The target is PTS sugar transporter subunit IIA from a Hydrogenedentes bacterium.

Target sequence: MPVFGKEIPESQICIIRKKTTKYDVLNTLIDTMKQNPAITNHEAFKKAVFDREEITSTGIGSGIAIPHVRMDEVKEISIAIAIVPEGVDFDSIDNQPVHLVVLFATPKNKDKEYLQLVAKVMQSLRNEDLYQRLIKCQSPHQVALCLNT

Starting minibinder: MTRLERILAEARENRGDFEAAFEAVIDEIDGGEDFESSEDFSEDMVEFLLDDDNFLYFAFLLLKR

The two are predicted to dock like this:
């Protein structure tokens, strides 16, 4: 039973071990979704993610950021995950580095399902043991095993 | 009218209860036996939570509970 209530493809999980920036993390994370058939216009998707993040940082504290978009070019709710073991400055509300970035891509006509998914993800990440296991994973495969079993 | 809809309507009328409205929504989410149903969110609740600032605060409160 998936921990987030939704299975996450291993191909949409990345681990960024080098010193990095908010821009590079977002760009890498967006690139993991380049082959996702639910995203019908990758350039529009990329622009929308950056445009939304520019309004207000999605770094919500406790080492977590939740970049997100709601747009018609997304045909199914999709999640991508970046792990940043060294941390990245994400302009978070608690002024602490982010180690776990969860991107939500959502069709405009799936708002209730989207909110339920976000609630499930946040409730799961409340578990400090889960959070620590995730940020210590050595490969996207280990992350997928942790979340999809 | 669902319980969440009533709580939200009261918070909107009492602007000073903005924090109370979020706490009531979070308590409803945590107290629900089957919150994974899309029927737990009214149209008004959805509109409220999809506002950029409300959404981030919603996620923050869920994480902190």

All structures and binding outcomes here were predicted by computation, and none was measured.

## Trial 1

With Val46 to Thr, Phe55 to His and Leu56 to Ile in the binder, predicted binding was stronger than for the starting design. His55 stayed against the target's His68, Tyr114 and Val118, giving up Ile66 and Leu115 but adding a hydrogen bond to Tyr114. Ile56 traded the target's Thr56 and Ile66 for Ile93, while Thr46 lost touch with Lys112. The hydrogen bond may have helped, though no edit was tested alone. All three were carried forward into the parent sequence.

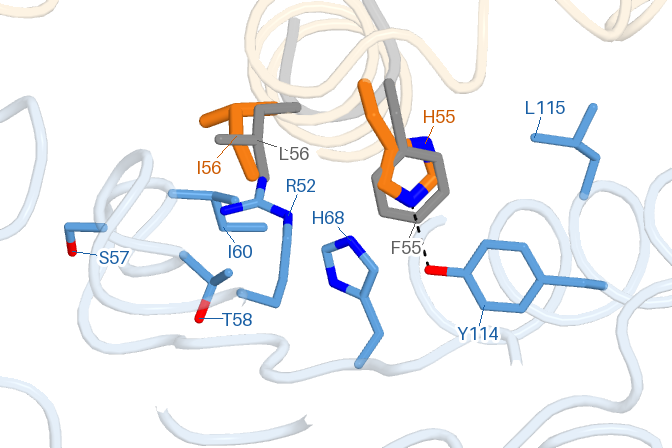
Leu56 to Ile and Phe55 to His, with old side chains gray, new ones orange, and target residues including Ile60, His68 and Tyr114 blue. The close-ups each come from a single predicted structure, whose polar contacts are dashed; the description keeps to bonds found in a majority of the models.

## Trial 2

Carrying Phe35 to Leu, Glu36 to Ala and His55 to Phe, the binder was expected to attach about as firmly as the parent sequence. Phe55 recovered the target's Ile66 and Leu115 at the cost of the Tyr114 hydrogen bond. Ala36 removed a negative charge near the target's Glu113, and Leu35 left Lys112 but made a backbone hydrogen bond to Gln116. Gains and losses may have cancelled, and the edits were not kept.

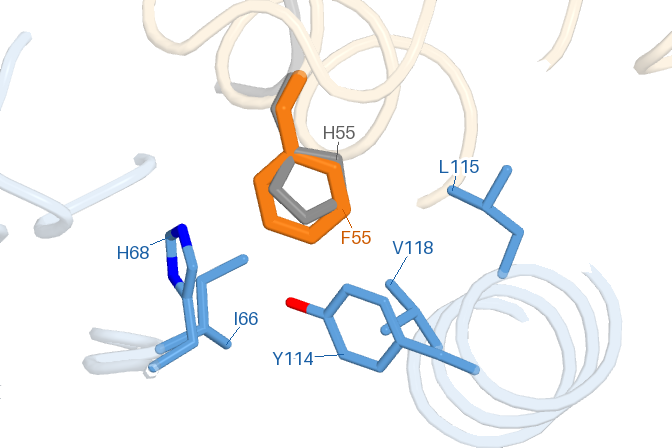
His55 to Phe beside the target's Ile66, His68, Tyr114, Leu115 and Val118.

## Trial 3

Scoring of Thr2 to Leu and Ser42 to Tyr placed the variant below the parent sequence in predicted binding. These loop positions had only grazed the target, and neither replacement made lasting contact. The binder's Phe41 lost its packing and backbone hydrogen bond with the target's Lys112, so a bulky neighbor may have disturbed that loop.

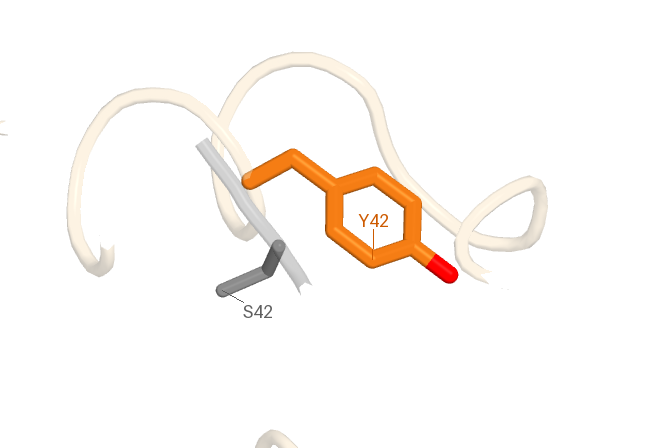
Ser42 to Tyr, with no target residue close enough to be drawn.

## Trial 4

When Arg3 to His, Leu4 to Met and Leu49 to Asn were modeled, the complex was greatly destabilized and had no reliable arrangement. The binder's Arg3 had hydrogen-bonded to the backbone of the target's Ser57 and, like Leu4, touched Ile93. Leu49 had rested on the target's Leu115, a hydrophobic partner that a polar asparagine would probably suit poorly.

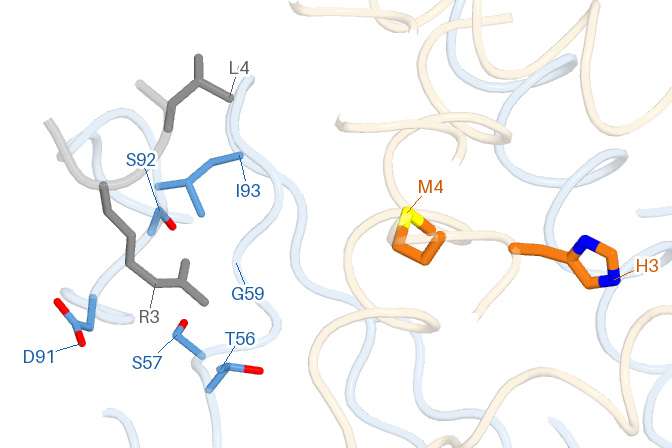
Arg3 to His and Leu4 to Met, laid onto the parent's pose near the target's Ser57 and Ile93.

## Trial 5

After Leu4 to Tyr, Glu33 to Ser and Leu63 to Trp, predicted affinity was lower. Trp63 added contacts with the target's Ser62 and Met122 and a hydrogen bond to the Leu125 backbone. However, Tyr4 and Ile56 both lost the target's Ile93, Ser33 dropped a backbone hydrogen bond to Gln116, and Ile29 left Ala119. These scattered losses apparently outweighed anything the larger ring offered.

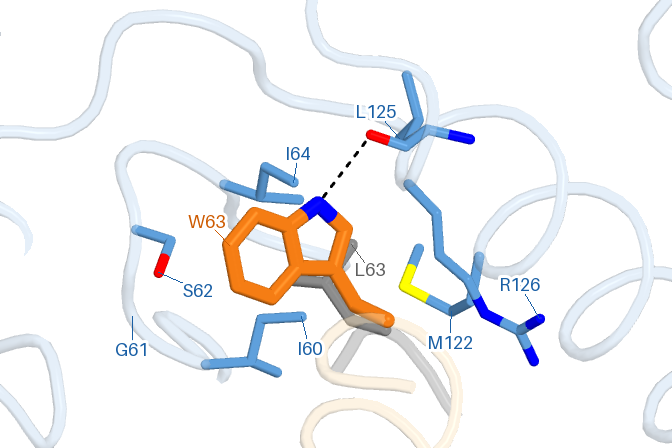
Leu63 to Trp among the target's Ser62, Ile64, Met122 and Leu125.

## Trial 6

With Glu36 to Ala, Asp53 to Glu and Leu63 to Lys in place, predicted binding was stronger than for the parent sequence. Lys63 kept the target's Ile64 and Leu125 and also reached Ser62, Met122 and Arg126. Lysine's long carbon chain can lie on a hydrophobic surface while its charged tip stays in water. Ala36 removed the likely repulsion from the target's Glu113 and settled against Lys112 and Gln116, while Glu53 made no steady contact. All three edits were carried forward, their separate contributions unknown.

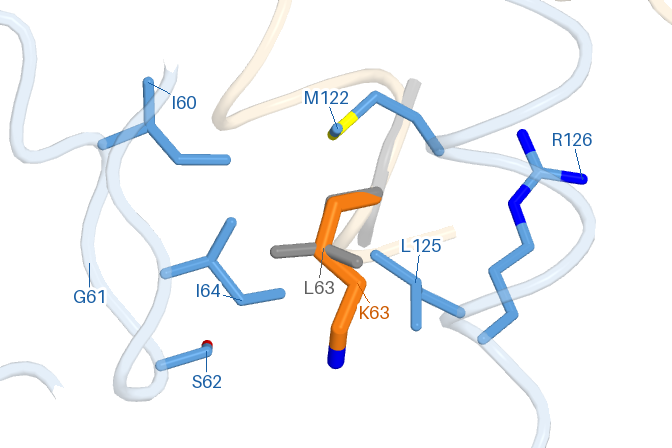
Leu63 to Lys beside the target's Ser62, Ile64, Met122, Leu125 and Arg126.

## Trial 7

Carrying Leu50 to Asp, Asp52 to Pro and Arg65 to Ala, the binder was expected to attach far less firmly and could not be placed with confidence. Leu50 had sat among the target's Arg70, Asp111, Tyr114 and Leu115, where aspartate would bring a like charge close to Asp111. Proline could not keep the salt bridge between the binder's Asp52 and the target's Arg52. Either change could have been costly, whereas Arg65 had only brushed the target.

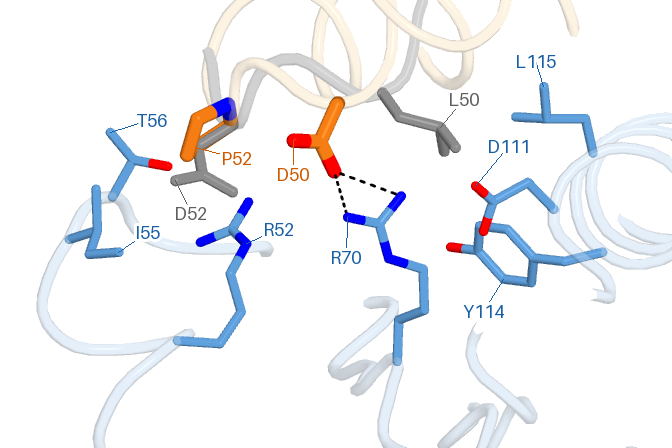
Asp52 to Pro and Leu50 to Asp, with the target's Arg52, Arg70, Asp111 and Tyr114.

## Trial 8

Scoring of Phe35 to Asp, Leu49 to Tyr and Arg65 to Leu put predicted binding far below that of the parent sequence, with no dependable model of the complex. The binder's Phe35 and Leu49 had both covered the target's Leu115. A charge on one side of that leucine and a larger ring on the other plausibly spoiled the fit.

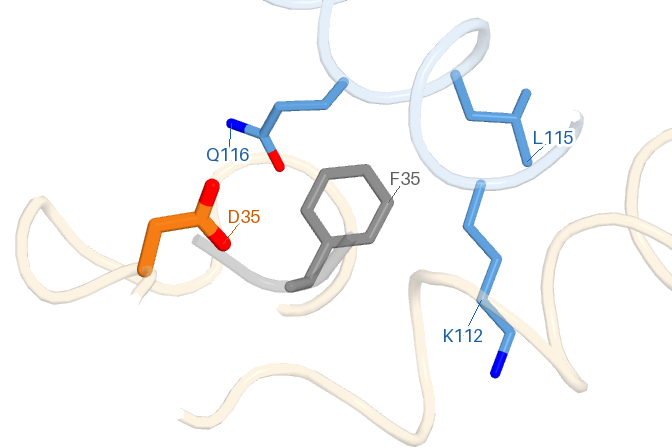
Phe35 to Asp, laid onto the parent's pose near the target's Lys112, Leu115 and Gln116.

## Trial 9

When Phe35 to Val and Leu50 to Phe were modeled, the complex was strongly destabilized. The short Val35 lost the target's Leu115 and scarcely reached Gln116. Phe50 kept all of leucine's partners, but the binder's Ala59 came away from the target's Met122, hinting that the extra bulk shifted the binder.

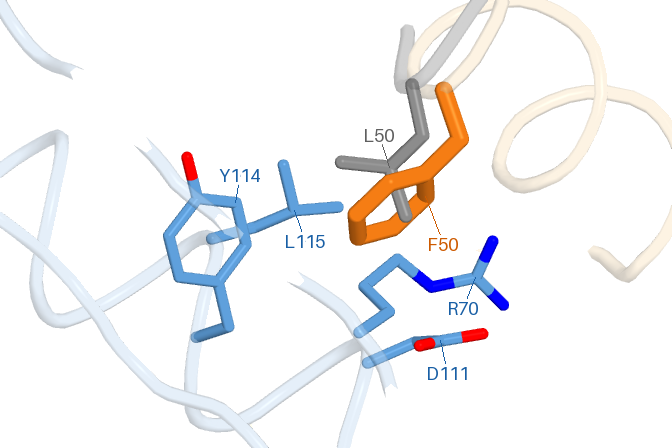
Leu50 to Phe among the target's Arg70, Asp111, Tyr114 and Leu115.

## Trial 10

After Phe35 to Leu and Asp52 to Glu, predicted affinity was higher. Leu35 kept the target's Leu115 and Gln116, which valine had failed to do, and added a backbone hydrogen bond to Gln116. Glu52 lost the salt bridge with the target's Arg52 but kept the backbone hydrogen bond to it and gained one to Thr56. The binder's Ile29 also returned to the target's Ala119. Closer seating may explain the gain, and both edits were carried forward.

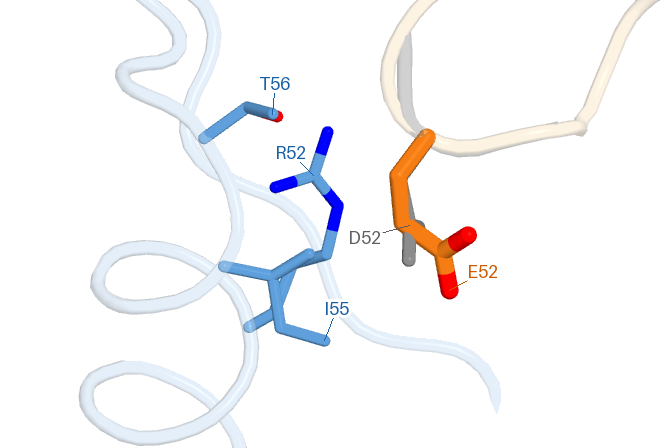
Asp52 to Glu beside the target's Arg52, Ile55 and Thr56.

## Trial 11

With Ile29 to Val, Phe60 to Tyr and Leu62 to Met in place, predicted binding was much weaker than for the parent sequence. Val29 only skimmed the target's Ala119, where isoleucine had packed. Tyr60 still met the target's Ile93, and Met62 added Gln123 to leucine's contacts. The target's Arg126 lost its salt bridge with the binder's Asp30 and its contact with Arg65, which may have outweighed a new bridge between the binder's Glu43 and the target's Lys112.

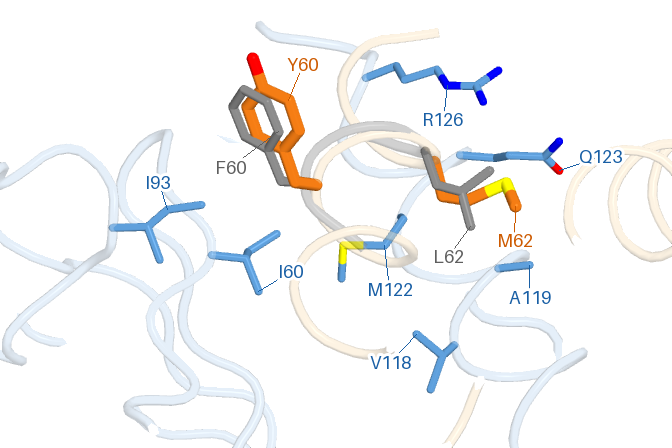
Leu62 to Met and Phe60 to Tyr, with the target's Ile93, Ala119, Met122 and Gln123.

## Trial 12

Carrying Ile56 to Gln, Leu62 to Met and Lys63 to Leu, the binder was expected to attach much less firmly. Gln56 exchanged packing against the target's Thr58, Ile60 and Ile93 for a hydrogen bond to the Ser57 backbone. Leu63 also lost the target's Ile60, while Met62 again reached Gln123. Uncovering the hydrophobic patch around Ile60 was a likely cost.

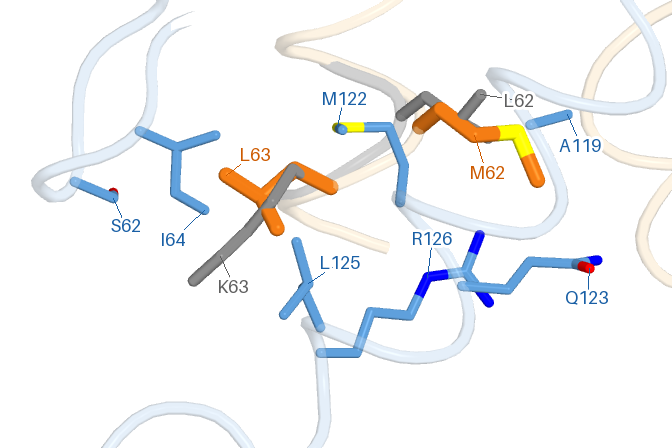
Lys63 to Leu and Leu62 to Met near the target's Ile64, Met122, Gln123 and Leu125.

## Trial 13

Scoring of Asp30 to Arg, Ala36 to Glu and Glu52 to Arg left predicted binding far below that of the parent sequence. The binder's Asp30 had hydrogen-bonded to the target's Gln123 and formed a salt bridge with Arg126, whereas Arg30 faced Arg126 with a like charge. Arginine at binder position 52 lost all steady contact, and Glu36 hardly met the target. Both charge reversals probably met repulsion from the target's arginines.

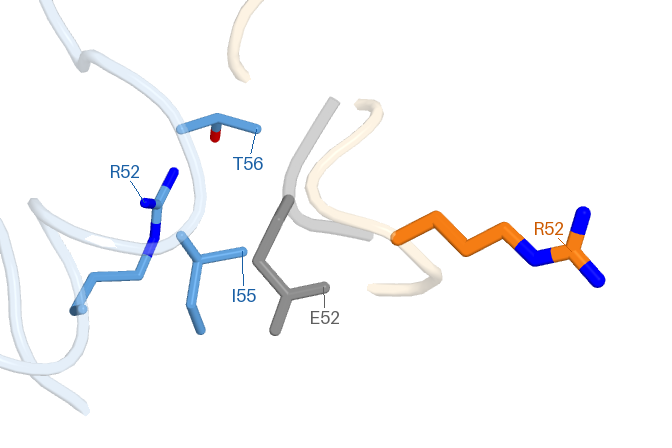
Glu52 to Arg in the binder, with the target's Arg52, Ile55 and Thr56.

## Trial 14

When Ile29 to Asn, Leu50 to Gln and Glu53 to Ser were modeled, the complex was severely destabilized and its geometry uncertain. Glu53 had been peripheral, but Ile29 had lain against the target's Ala119, and Leu50 against Tyr114 and Leu115, among others. Polar amides were presumably poor substitutes on those surfaces.

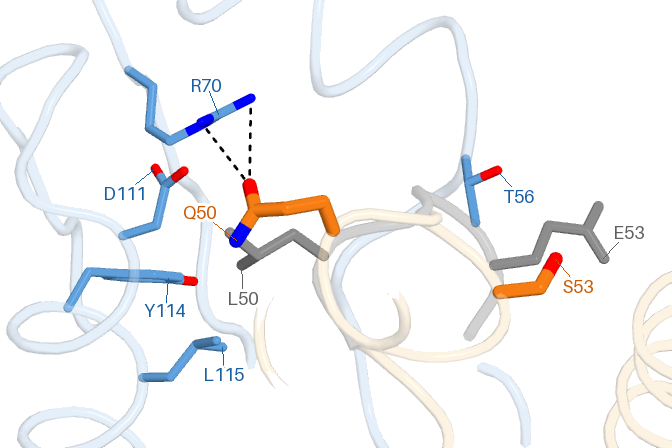
Leu50 to Gln and Glu53 to Ser, with the target's Thr56, Arg70, Tyr114 and Leu115.

## Trial 15

After Ile29 to Val and Lys63 to Leu, predicted affinity was much lower. Val29 still touched the target's Ala119, but Leu63 lost Ile60 and Met122, keeping only Ile64 and Leu125. Leucine's shorter reach may have mattered, although these modest contact changes did not fully explain so large a drop.

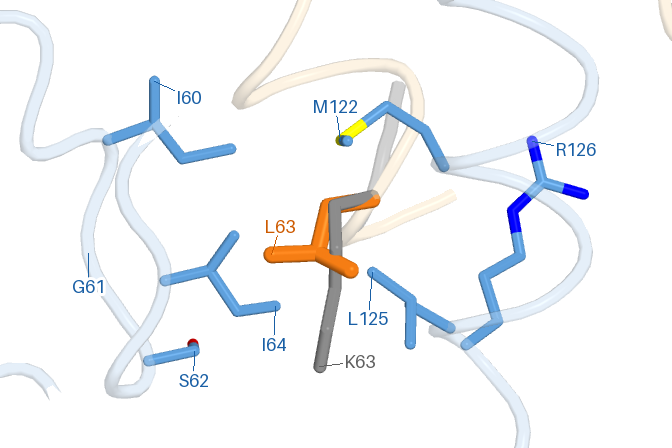
Lys63 to Leu beside the target's Ile60, Ile64, Met122 and Leu125.

## Trial 16

With Ile29 to Thr, Glu33 to Leu and Ile56 to Tyr in place, predicted binding was far weaker, and no trustworthy pose emerged. Glu33 had made little contact. Threonine brought a hydroxyl to the position facing the target's Ala119, and tyrosine may have been too large for Ile56's place among the target's Thr58, Ile60 and Ile93.

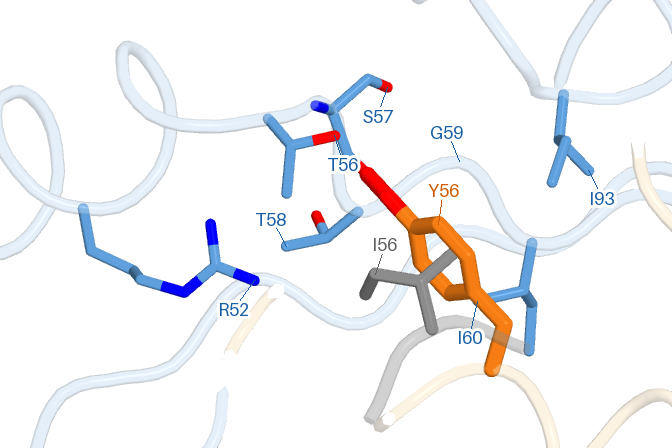
Ile56 to Tyr near the target's Thr58, Ile60 and Ile93.

## Trial 17

Carrying Glu52 to Trp and Arg65 to Glu, the binder was expected to attach far less firmly, in no well-defined position. Glu52 had fitted against the target's Arg52, Ile55 and Thr56, where a bulky, uncharged ring may not have been accommodated. Glu65 might have been expected to suit the target's Arg126, which Arg65 had touched, but any such benefit could not be seen.

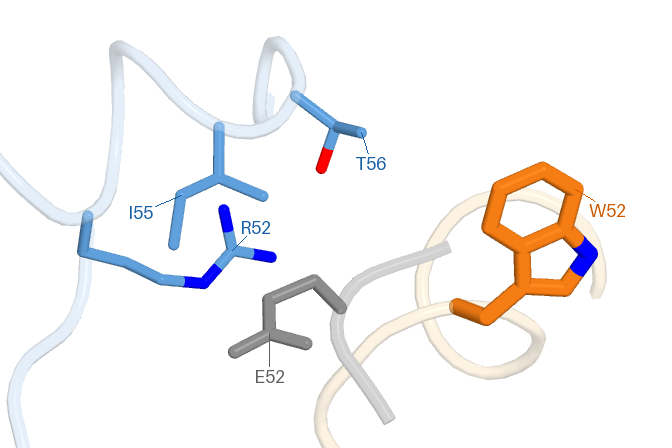
Glu52 to Trp beside the target's Arg52, Ile55 and Thr56.

## Trial 18

Scoring of Arg3 to Met and Lys63 to Leu placed predicted binding below that of the parent sequence. Met3 reached the target's Ser57 and Ile93, where Arg3 no longer made steady contact. Leu63 touched the target's Arg126 but again lost Ile60 and Met122. Every return to leucine had accompanied a decline, suggesting that lysine suited this site better, though the edit was never made alone.

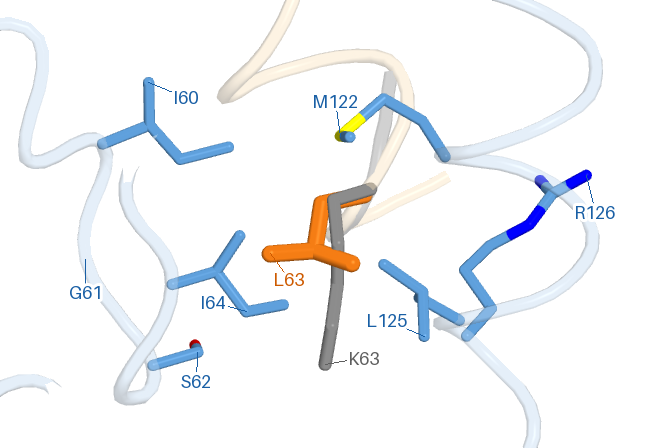
Lys63 to Leu with the target's Ile60, Ile64, Met122, Leu125 and Arg126.

## Trial 19

When Phe60 to Tyr and Leu62 to Met were modeled, the complex was destabilized. Tyr60 kept the target's Ile93, and Met62 kept leucine's contacts and added Gln123, so the contacts did not explain the decline. Trial 11 had differed only by also including Ile29 to Val and had fared worse still, which pointed to a preference for isoleucine at binder position 29.

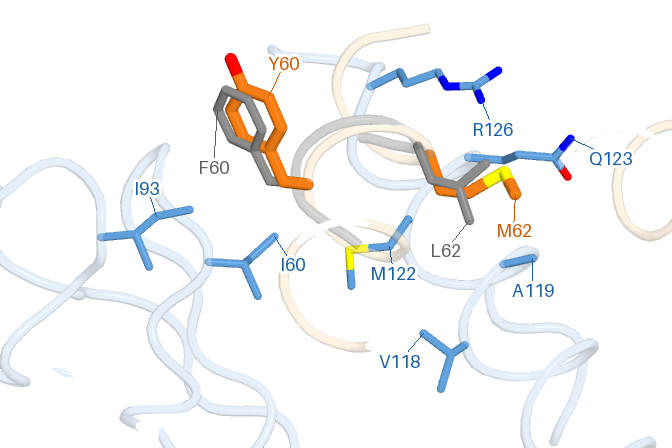
Leu62 to Met and Phe60 to Tyr beside the target's Ile93, Ala119, Met122 and Arg126.

## What the predictions favored

The best design came from trial 10, with a confidently modeled interface and far better predicted binding than the start. It carried Leu35, Ala36, Thr46, Glu52, Glu53, His55, Ile56 and Lys63.

Final sequence: MTRLERILAEARENRGDFEAAFEAVIDEIDGGEDLASSEDFSEDMTEFLLDEENHIYFAFLLKKR

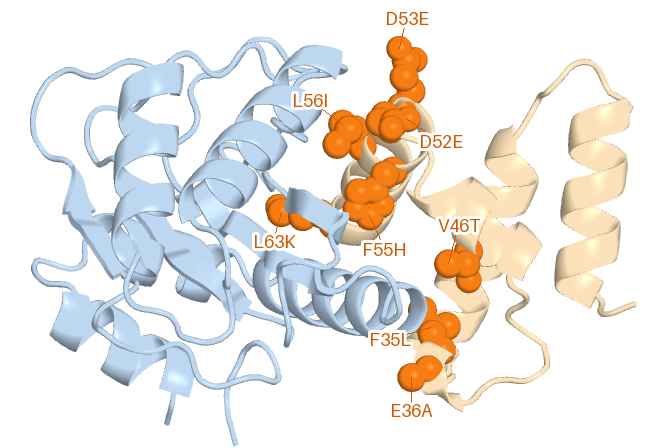
The final complex, with the target pale blue, the binder pale orange and side chains that differ from the start as orange spheres.

The predictions favored well-fitted hydrophobic side chains over two areas of the target. Along the helix bearing Tyr114, Leu115, Ala119 and Met122, the binder used Ile29, Leu35, Phe41, Leu49, Leu50, Ala59 and Leu62. Against the target's Ile60 and Ile93 it used Ile56, with Phe60 also on Ile93. The long Lys63 spanned the target's Ile60, Ile64, Met122 and Leu125.

Around these areas, the models favored acidic binder residues facing target arginines, with Asp30 at Arg126 and Glu52 at Arg52, and a small neutral residue at position 36 near the target's Glu113. His55 supplied a hydrogen bond to the target's Tyr114, although a variant with phenylalanine there did about as well.

Most edits came in groups, so the warnings remain inferences. The predictions argued against polar or charged replacements at binder positions 29, 35, 49, 50 and 56, valine at 29 or 35, aromatic bulk at 49, 50, 52 or 56, and positive charge at 30 or 52. They also disfavored returning to leucine at 63 and pairing Tyr60 with Met62.